# Fitting a minibinder to a GH3.10-like enzyme

On this largely helical site, greasy side chains sit among polar and charged ones. A binder must cover the former without leaving the latter stripped of water and unpaired. The target is an indole-3-acetic acid-amido synthetase GH3.10-like protein from flowering plants, and the binder has 94 residues. All structures and outcomes here come from computation, not experiment.

Target: MAGLYRYRLGDVVEVAGFHNGTPKLNFICRRKLILTVNIDKNTEKDLQLVVERGSQLLSKYRAELVDFTSCADVVHQPGHYIIYWEIKGDVEERVLGECCREMDASFVDHGYVVSRRTNSIGPLELCIVERGTFKKILDHFIGNGAALSQFKTPRCTSNHMLLTILNVCTIKRFRSTAYS

Starting binder: DDEEFKNNASFLIDLIIERIRKETSDKKVLKKAKKLLEEAFSSIPSNLSFTASLEEKDSKDKIKFIIKITVYDDNGNIIMIIIIIIIIKKKKKQ

Here is the predicted structure of the unmutated complex.
Amino acid sequence: MAGLYRYRLGDVVEVAGFHNGTPKLNFICRRKLILTVNIDKNTEKDLQLVVERGSQLLSKYRAELVDFTSCADVVHQPGHYIIYWEIKGDVEERVLGECCREMDASFVDHGYVVSRRTNSIGPLELCIVERGTFKKILDHFIGNGAALSQFKTPRCTSNHMLLTILNVCTIKRFRSTAYS
Amino acid sequence: DDEEFKNNASFLIDLIIERIRKETSDKKVLKKAKKLLEEAFSSIPSNLSFTASLEEKDSKDKIKFIIKITVYDDNGNIIMIIIIIIIIKKKKKQ
């Protein structure tokens, strides 16, 4: 029996081989619902728009966003979103704080807005990582023999090692003043 | 997995040392910092999960690097926190 299996739960997979006639599958990508602490529902598209809004402030200061990722901290209460930025250019902390506030205020999901107003979700956290951090992440994860021509750091992650690298490489932290 | 744990720890130590090297070229300080980090990670059972962070506090006469390693059991409970503080005295320039 010959067959190619495809999954329709928002994942795109490739057939990696067979085990006892059953295809082995590699994960290629995931459907883009990525940030949730409680009743909030933010997709990758939602996050992209928020980051675009916040990072527009950088161009006024001749700086640019090199790369970013995010996570939800649900271990500490109240939970909150964390966004990690690598930037190019020198930007004073006041501007980075404004970026953090602007991003927090730019999430339009009703669950997020209500939760922020009631302090069921804490202020957005912006972490600035050292230049070169996202390249080091790429090199670490693909240096074990897998050359992925289109590998990109995911826009949201719960991977402990990836988050640890980001946290070790964080040089500045900001908490949003939005909703205050 | 012992080998994955050791590789991840080594990589993280190198990242931390690289960050400290930007603030000092003193090879004795860097070697001692690396040894402390290696001792801290070697004290963690390789079957446990951990996270780590680095905080830098810059003042007039010194820079502190505070490394916090949080260790979790299989249920996600925090069972150990290791804190390493490395202090670099700023050089006086005429």

Each mutant is compared with the parent sequence, the best design so far. Swaps always refer to the binder.

## The first helix and first strand

Q: F11 lies against the target's K136, H140 and I165, and T51 grazes its T164. Would F11N/T51Q be a predicted gain or loss for binding?

A: A large loss, with no reliable placement of the binder. Trading an aromatic ring for a small amide may uncover nonpolar surface, though either swap could be responsible.

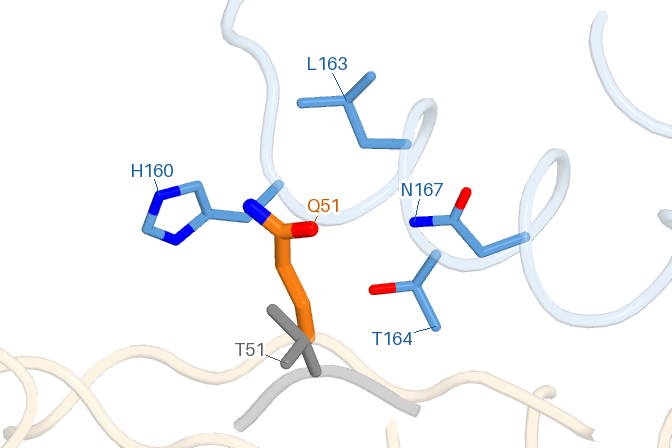
T51Q near the target's H160, L163, T164 and N167, with the old side chain gray, the new one orange and the target's residues blue. Here and below, any dashes link polar atoms that lie close in one sampled model; the text goes by what most predictions agree on, which may be fewer bonds.

Q: E4, in the helix, has no lasting contact, and T51 only brushes the target's T164. How should E4L/T51I rank in predicted binding?

A: Far above the parent sequence, which it replaces. I51 rests on the target's H160, while L4 just reaches its N144. The binder also gains hydrogen bonds from S49 to H160 and from the A52 backbone to N167. Isoleucine plausibly seats the strand better, but neither swap is tested alone.

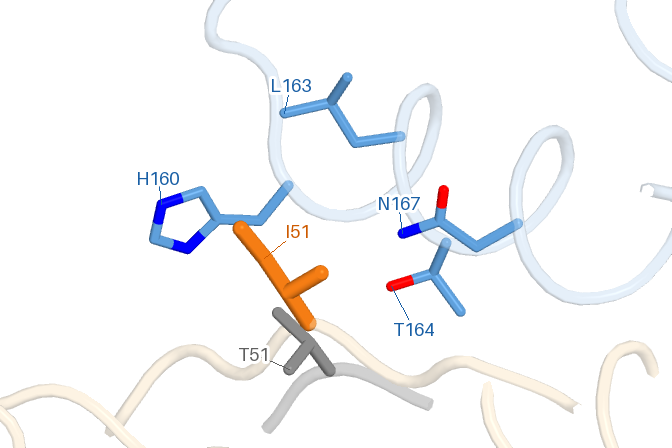
T51I with the target's H160, L163, T164 and N167.

Q: The A52 backbone hydrogen-bonds to the target's T164 and N167, and S53 leans on N167. Does A52V/S53T gain or lose predicted affinity?

A: It loses affinity. Those contacts survive, and V52 presses against T164 and V168. However, the binder's L12 leaves the target's I165, and R19 loses its salt bridge to the target's E130. Extra bulk under the strand may displace the helix.

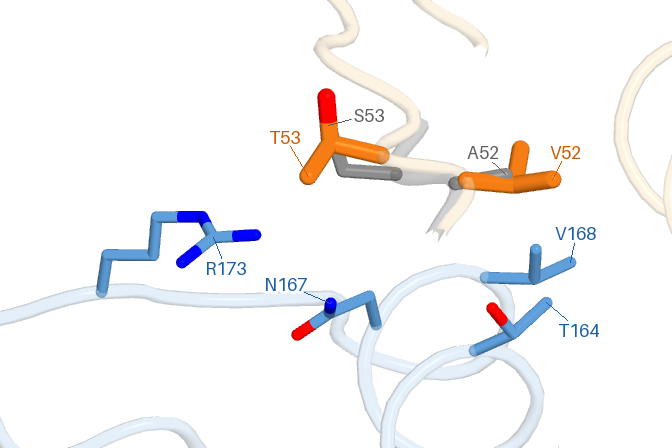
A52V/S53T with the target's T164, N167 and V168.

Q: K35, in the second helix, makes no regular contact, while A52 bonds to the target's T164 and N167. Does K35S/A52V damage the modelled interface?

A: Yes, binding likely suffers. S35 stays clear, and V52 again meets T164 and V168. The same helix contacts disappear, along with the binder's S53 contact to N167.

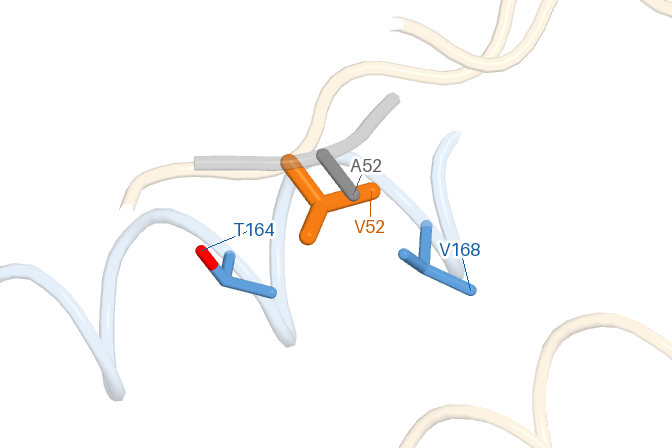
A52V beside the target's T164 and V168.

Q: Imagine A52V/I79V, changing that same backbone-bonded alanine and a third-strand residue away from the target. How would predicted affinity compare?

A: It is lower. V79 makes no contact, and the previous mutant's contact changes recur. Three different companions give the same outcome, implicating valine at 52: its added contacts apparently cost more than they provide.

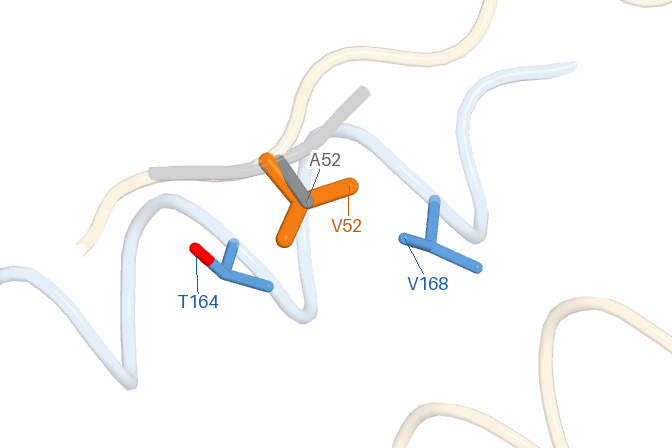
A52V with the target's T164 and V168.

## The helix face and second strand

Q: R19 forms a salt bridge with the target's E130 and hydrogen-bonds to its V168 and T170 backbone. Y72, on the second strand, touches the target's H160. Does R19A/Y72N weaken or strengthen predicted binding?

A: It weakens it greatly, leaving no dependable binding position. Alanine cannot replace arginine's charge or hydrogen bonds, and asparagine offers less surface than tyrosine. Either could matter.

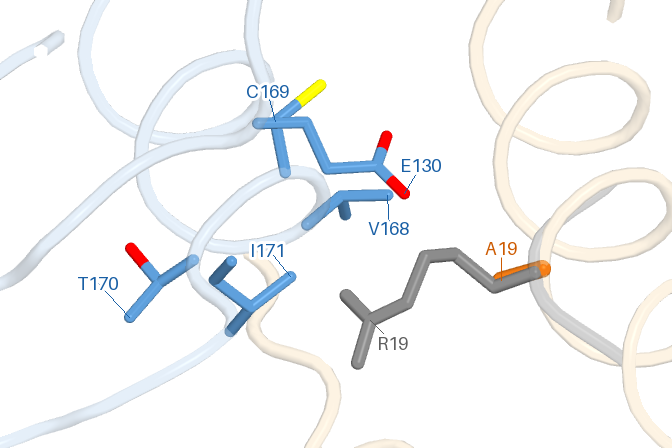
R19A, laid onto the earlier design's pose, with the target's E130, V168 and T170.

Q: F11 covers the target's H140, M161 and I165, and L12 meets its M161, T164 and I165. Would F11R/L12Y be a predicted gain or loss?

A: A heavy loss, and the complex becomes uncertain. Arginine brings charge to a greasy patch, while tyrosine may be too bulky next door.

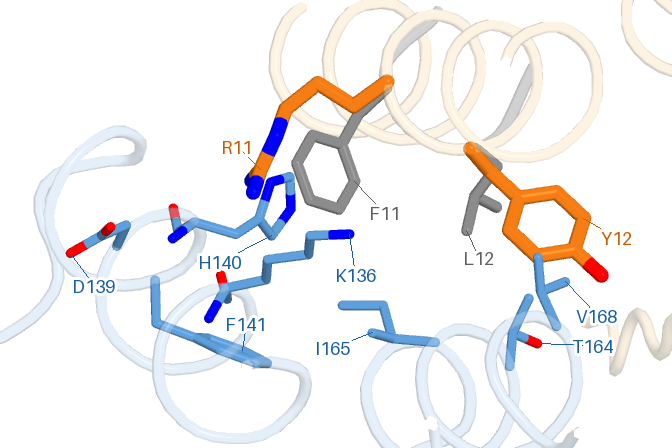
F11R/L12Y, laid onto the earlier design's pose, near the target's H140, T164 and I165.

Q: L12 touches the target's M161, T164 and I165, and L15 its K136 and I165. Where should L12R/L15N rank in predicted binding?

A: Far below the parent sequence, without a convincing docked structure. Both swaps put polar groups near I165, where shedding water probably earns them little.

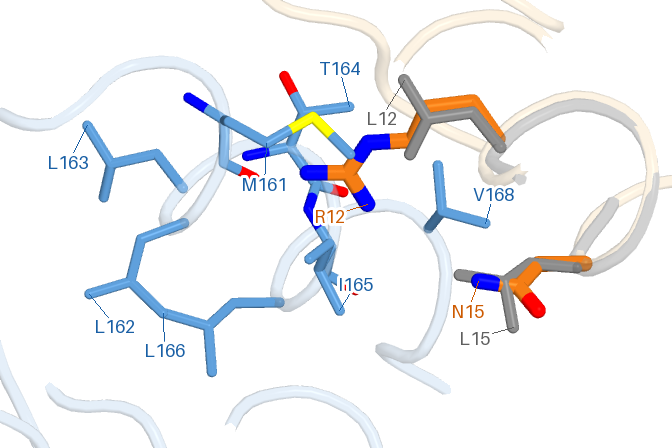
L12R/L15N, laid onto the earlier design's pose, near the target's M161, T164 and I165.

Q: F11 sits over the target's H140, M161 and I165, and I51 against its H160. Does F11T/I51H gain or lose predicted affinity?

A: It loses a great deal, and no trustworthy arrangement emerges. The helix and strand each give up a hydrophobic side chain, so the blame cannot be divided.

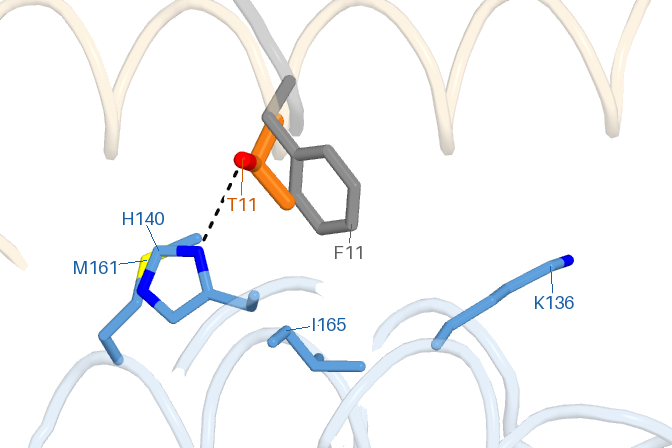
F11T with the target's K136, H140, M161 and I165.

Q: E18, in the helix, now lacks a stable partner, and Y72 rests on the target's H160. Does E18L/Y72R harm the modelled interface?

A: Yes, binding likely suffers badly. L18 skims the target's K136, and R72 leaves H160, only grazing V75. The binder's F11 shifts from M161 toward K136 and L15 reaches C169, while A52 and S53 lose N167. Removing the tyrosine ring may loosen the strands, though E18L could contribute.

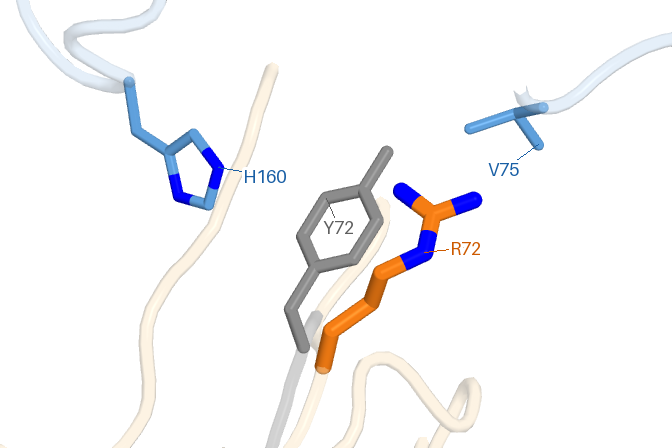
Y72R with the target's V75 and H160.

Q: F11 contacts the target's H140, M161 and I165, and Y72 its H160. With F11K/Y72W, how would predicted affinity compare?

A: It is much lower, with no credible pose. Tryptophan keeps an aromatic ring, making lysine on the greasy patch the likelier culprit, although the larger ring may also fit poorly.

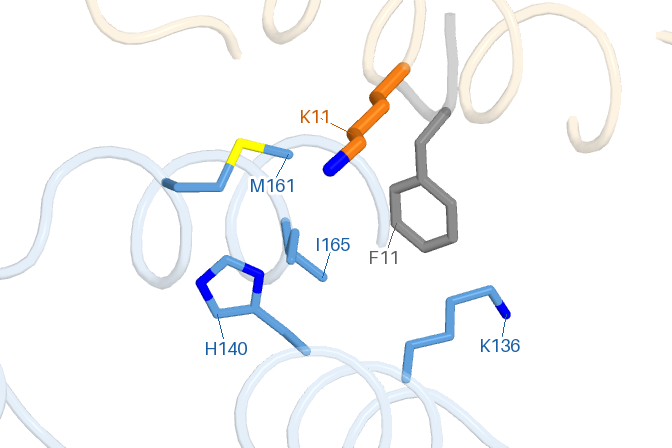
F11K with the target's K136, H140, M161 and I165.

## Where helix meets strand

Q: L12 lies against the target's M161, T164 and I165, while K93, near the tail, has no consistent contact. Does L12A/K93H weaken or strengthen predicted binding?

A: It strengthens it, and this becomes the parent sequence. A12 only brushes T164, and H93 stays free. The binder's F50 now reaches M161 and I51 reaches L163, although the hydrogen bonds from N8 to the target's H140 and from A52 to its N167 vanish. A smaller residue at 12 may let the strand settle closer, but the swap is not isolated.

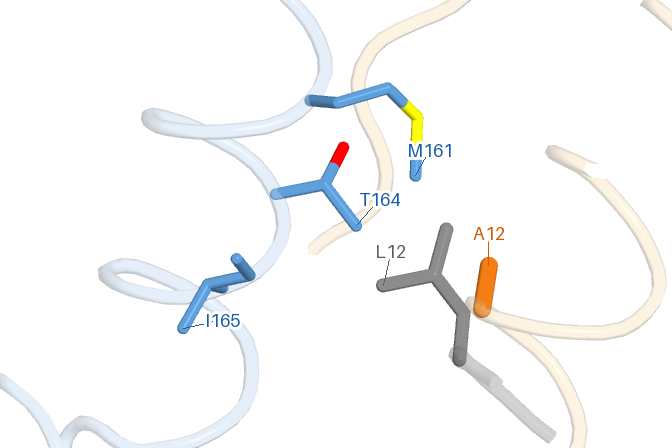
L12A with the target's M161, T164 and I165.

Q: Neither D2, in the helix, nor I81, in the third strand, engages the target. Would D2K/I81T be a predicted gain or loss?

A: Neither one, so the parent sequence stays. Both new residues also remain off the interface, which probably explains the tolerance.

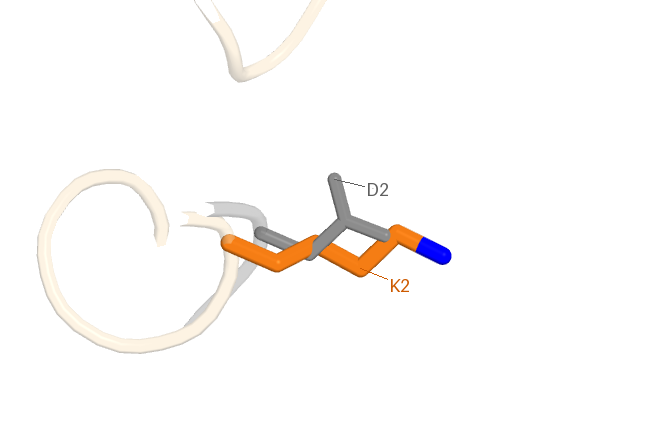
D2K, with no target residue close enough to draw.

Q: F50 lies on the target's M161, and the A52 backbone bonds to its T164. How should F50L/A52S rank in predicted binding?

A: Far below the parent sequence. S52 keeps the bond, but L50 loses M161 and only skims H160 and T164. Phenylalanine probably suits methionine's flexible, sulfur-bearing chain better, though serine's added hydroxyl may also cost something.

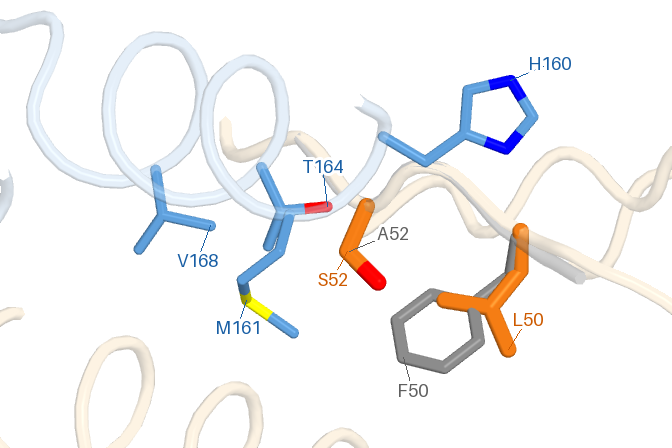
F50L/A52S with the target's H160, M161, T164 and V168.

## The rim and the strand edge

Q: N8 touches the target's M161, and I78, in a loop, its V75. Does N8L/I78M gain or lose predicted affinity?

A: It loses affinity. Both new side chains keep the same partners, so the contacts do not explain the drop.

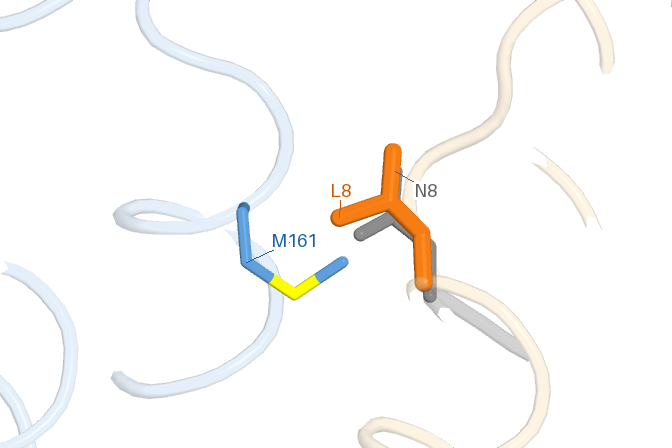
N8L beside the target's M161.

Q: K6, in the helix, holds no target contact, and S53 leans on the target's N167. Does K6D/S53T damage the modelled interface?

A: No, binding likely holds, and the parent sequence is kept. D6 stays clear and T53 still meets N167. This supports the idea that valine caused the earlier A52V/S53T loss.

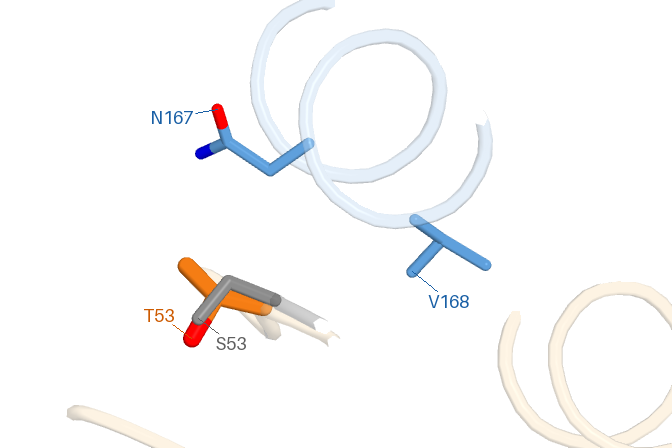
S53T with the target's N167 and V168.

Q: The A52 backbone bonds to the target's T164, and L54 rests on its V168. How would the predicted affinity of A52F/L54R compare?

A: It is much lower. F52 keeps the bond and presses on T164. R54 still touches V168 and hydrogen-bonds to the V168 and T170 backbone, but the binder's R19 loses those very bonds. The arginines seem to compete, and bulk at 52 may add strain.

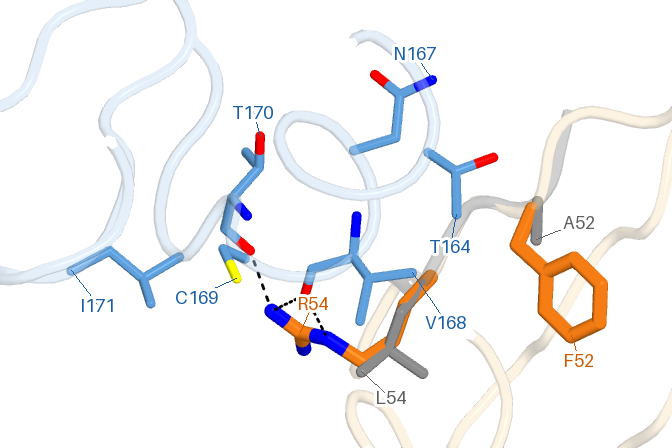
A52F/L54R with the target's T164, V168 and T170.

Q: F11 covers the target's M161 and I165, while R19 holds its E130 and the V168 and T170 backbone. Does F11R/R19V weaken or strengthen predicted binding?

A: It weakens it sharply. The binder adopts a different pose in which neither new residue keeps a contact, plausibly because the helix has lost both a greasy anchor and a polar one.

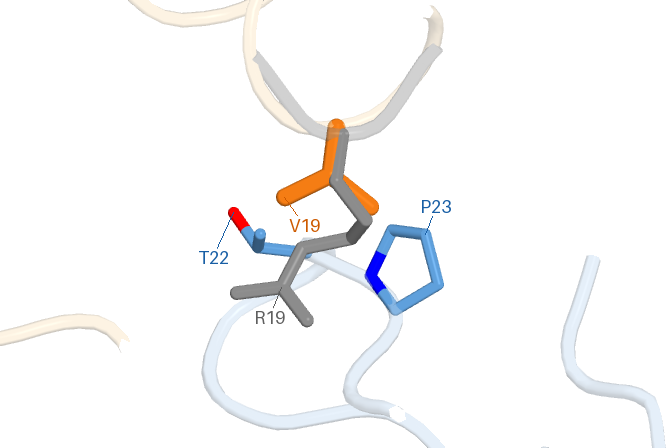
R19V, with the old binder laid onto the new pose, near the target's T22 and P23.

## What this target wants

The best design carries E4L/L12A/T51I/K93H. Its interface is confidently modelled, and its predicted binding is far better than the start's.

Final binder: DDELFKNNASFAIDLIIERIRKETSDKKVLKKAKKLLEEAFSSIPSNLSFIASLEEKDSKDKIKFIIKITVYDDNGNIIMIIIIIIIIKKKKHQ

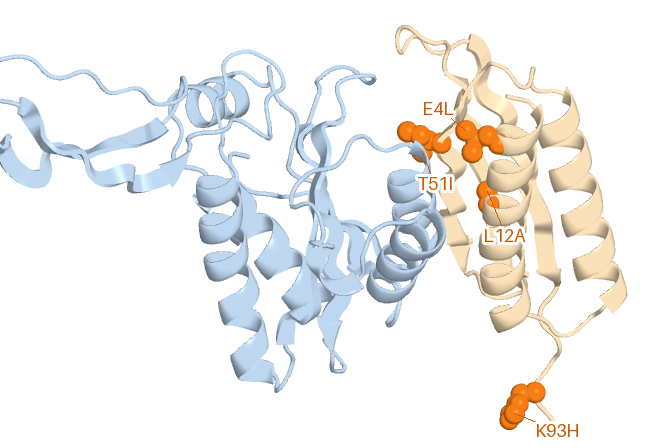
The whole final complex, with the target pale blue, the binder pale orange and side chains that differ from the start as orange spheres.

The predictions favor a hydrophobic helix face, with the binder's F11, L15 and I16 covering the target's M161, I165 and V168. Beside it, they favor positive charge: the binder's R19 and K22 pair with the target's E130, and R19 also bonds to the target backbone.

On the strands, they favor aromatic F50 against the target's M161, I51 against its H160 and L163, Y72 against H160, and L54 against V168. The binder's S49 and the A52 backbone add hydrogen bonds to H160 and T164. Alanine appears to suit binder positions 12 and 52, while 53 accepts serine or threonine.

Because the swaps come in pairs, individual preferences remain inferences. The predictions argue against polar or charged residues at binder positions 11 and 15, losing R19 or Y72, enlarging A52, and adding an arginine that competes for R19's partners.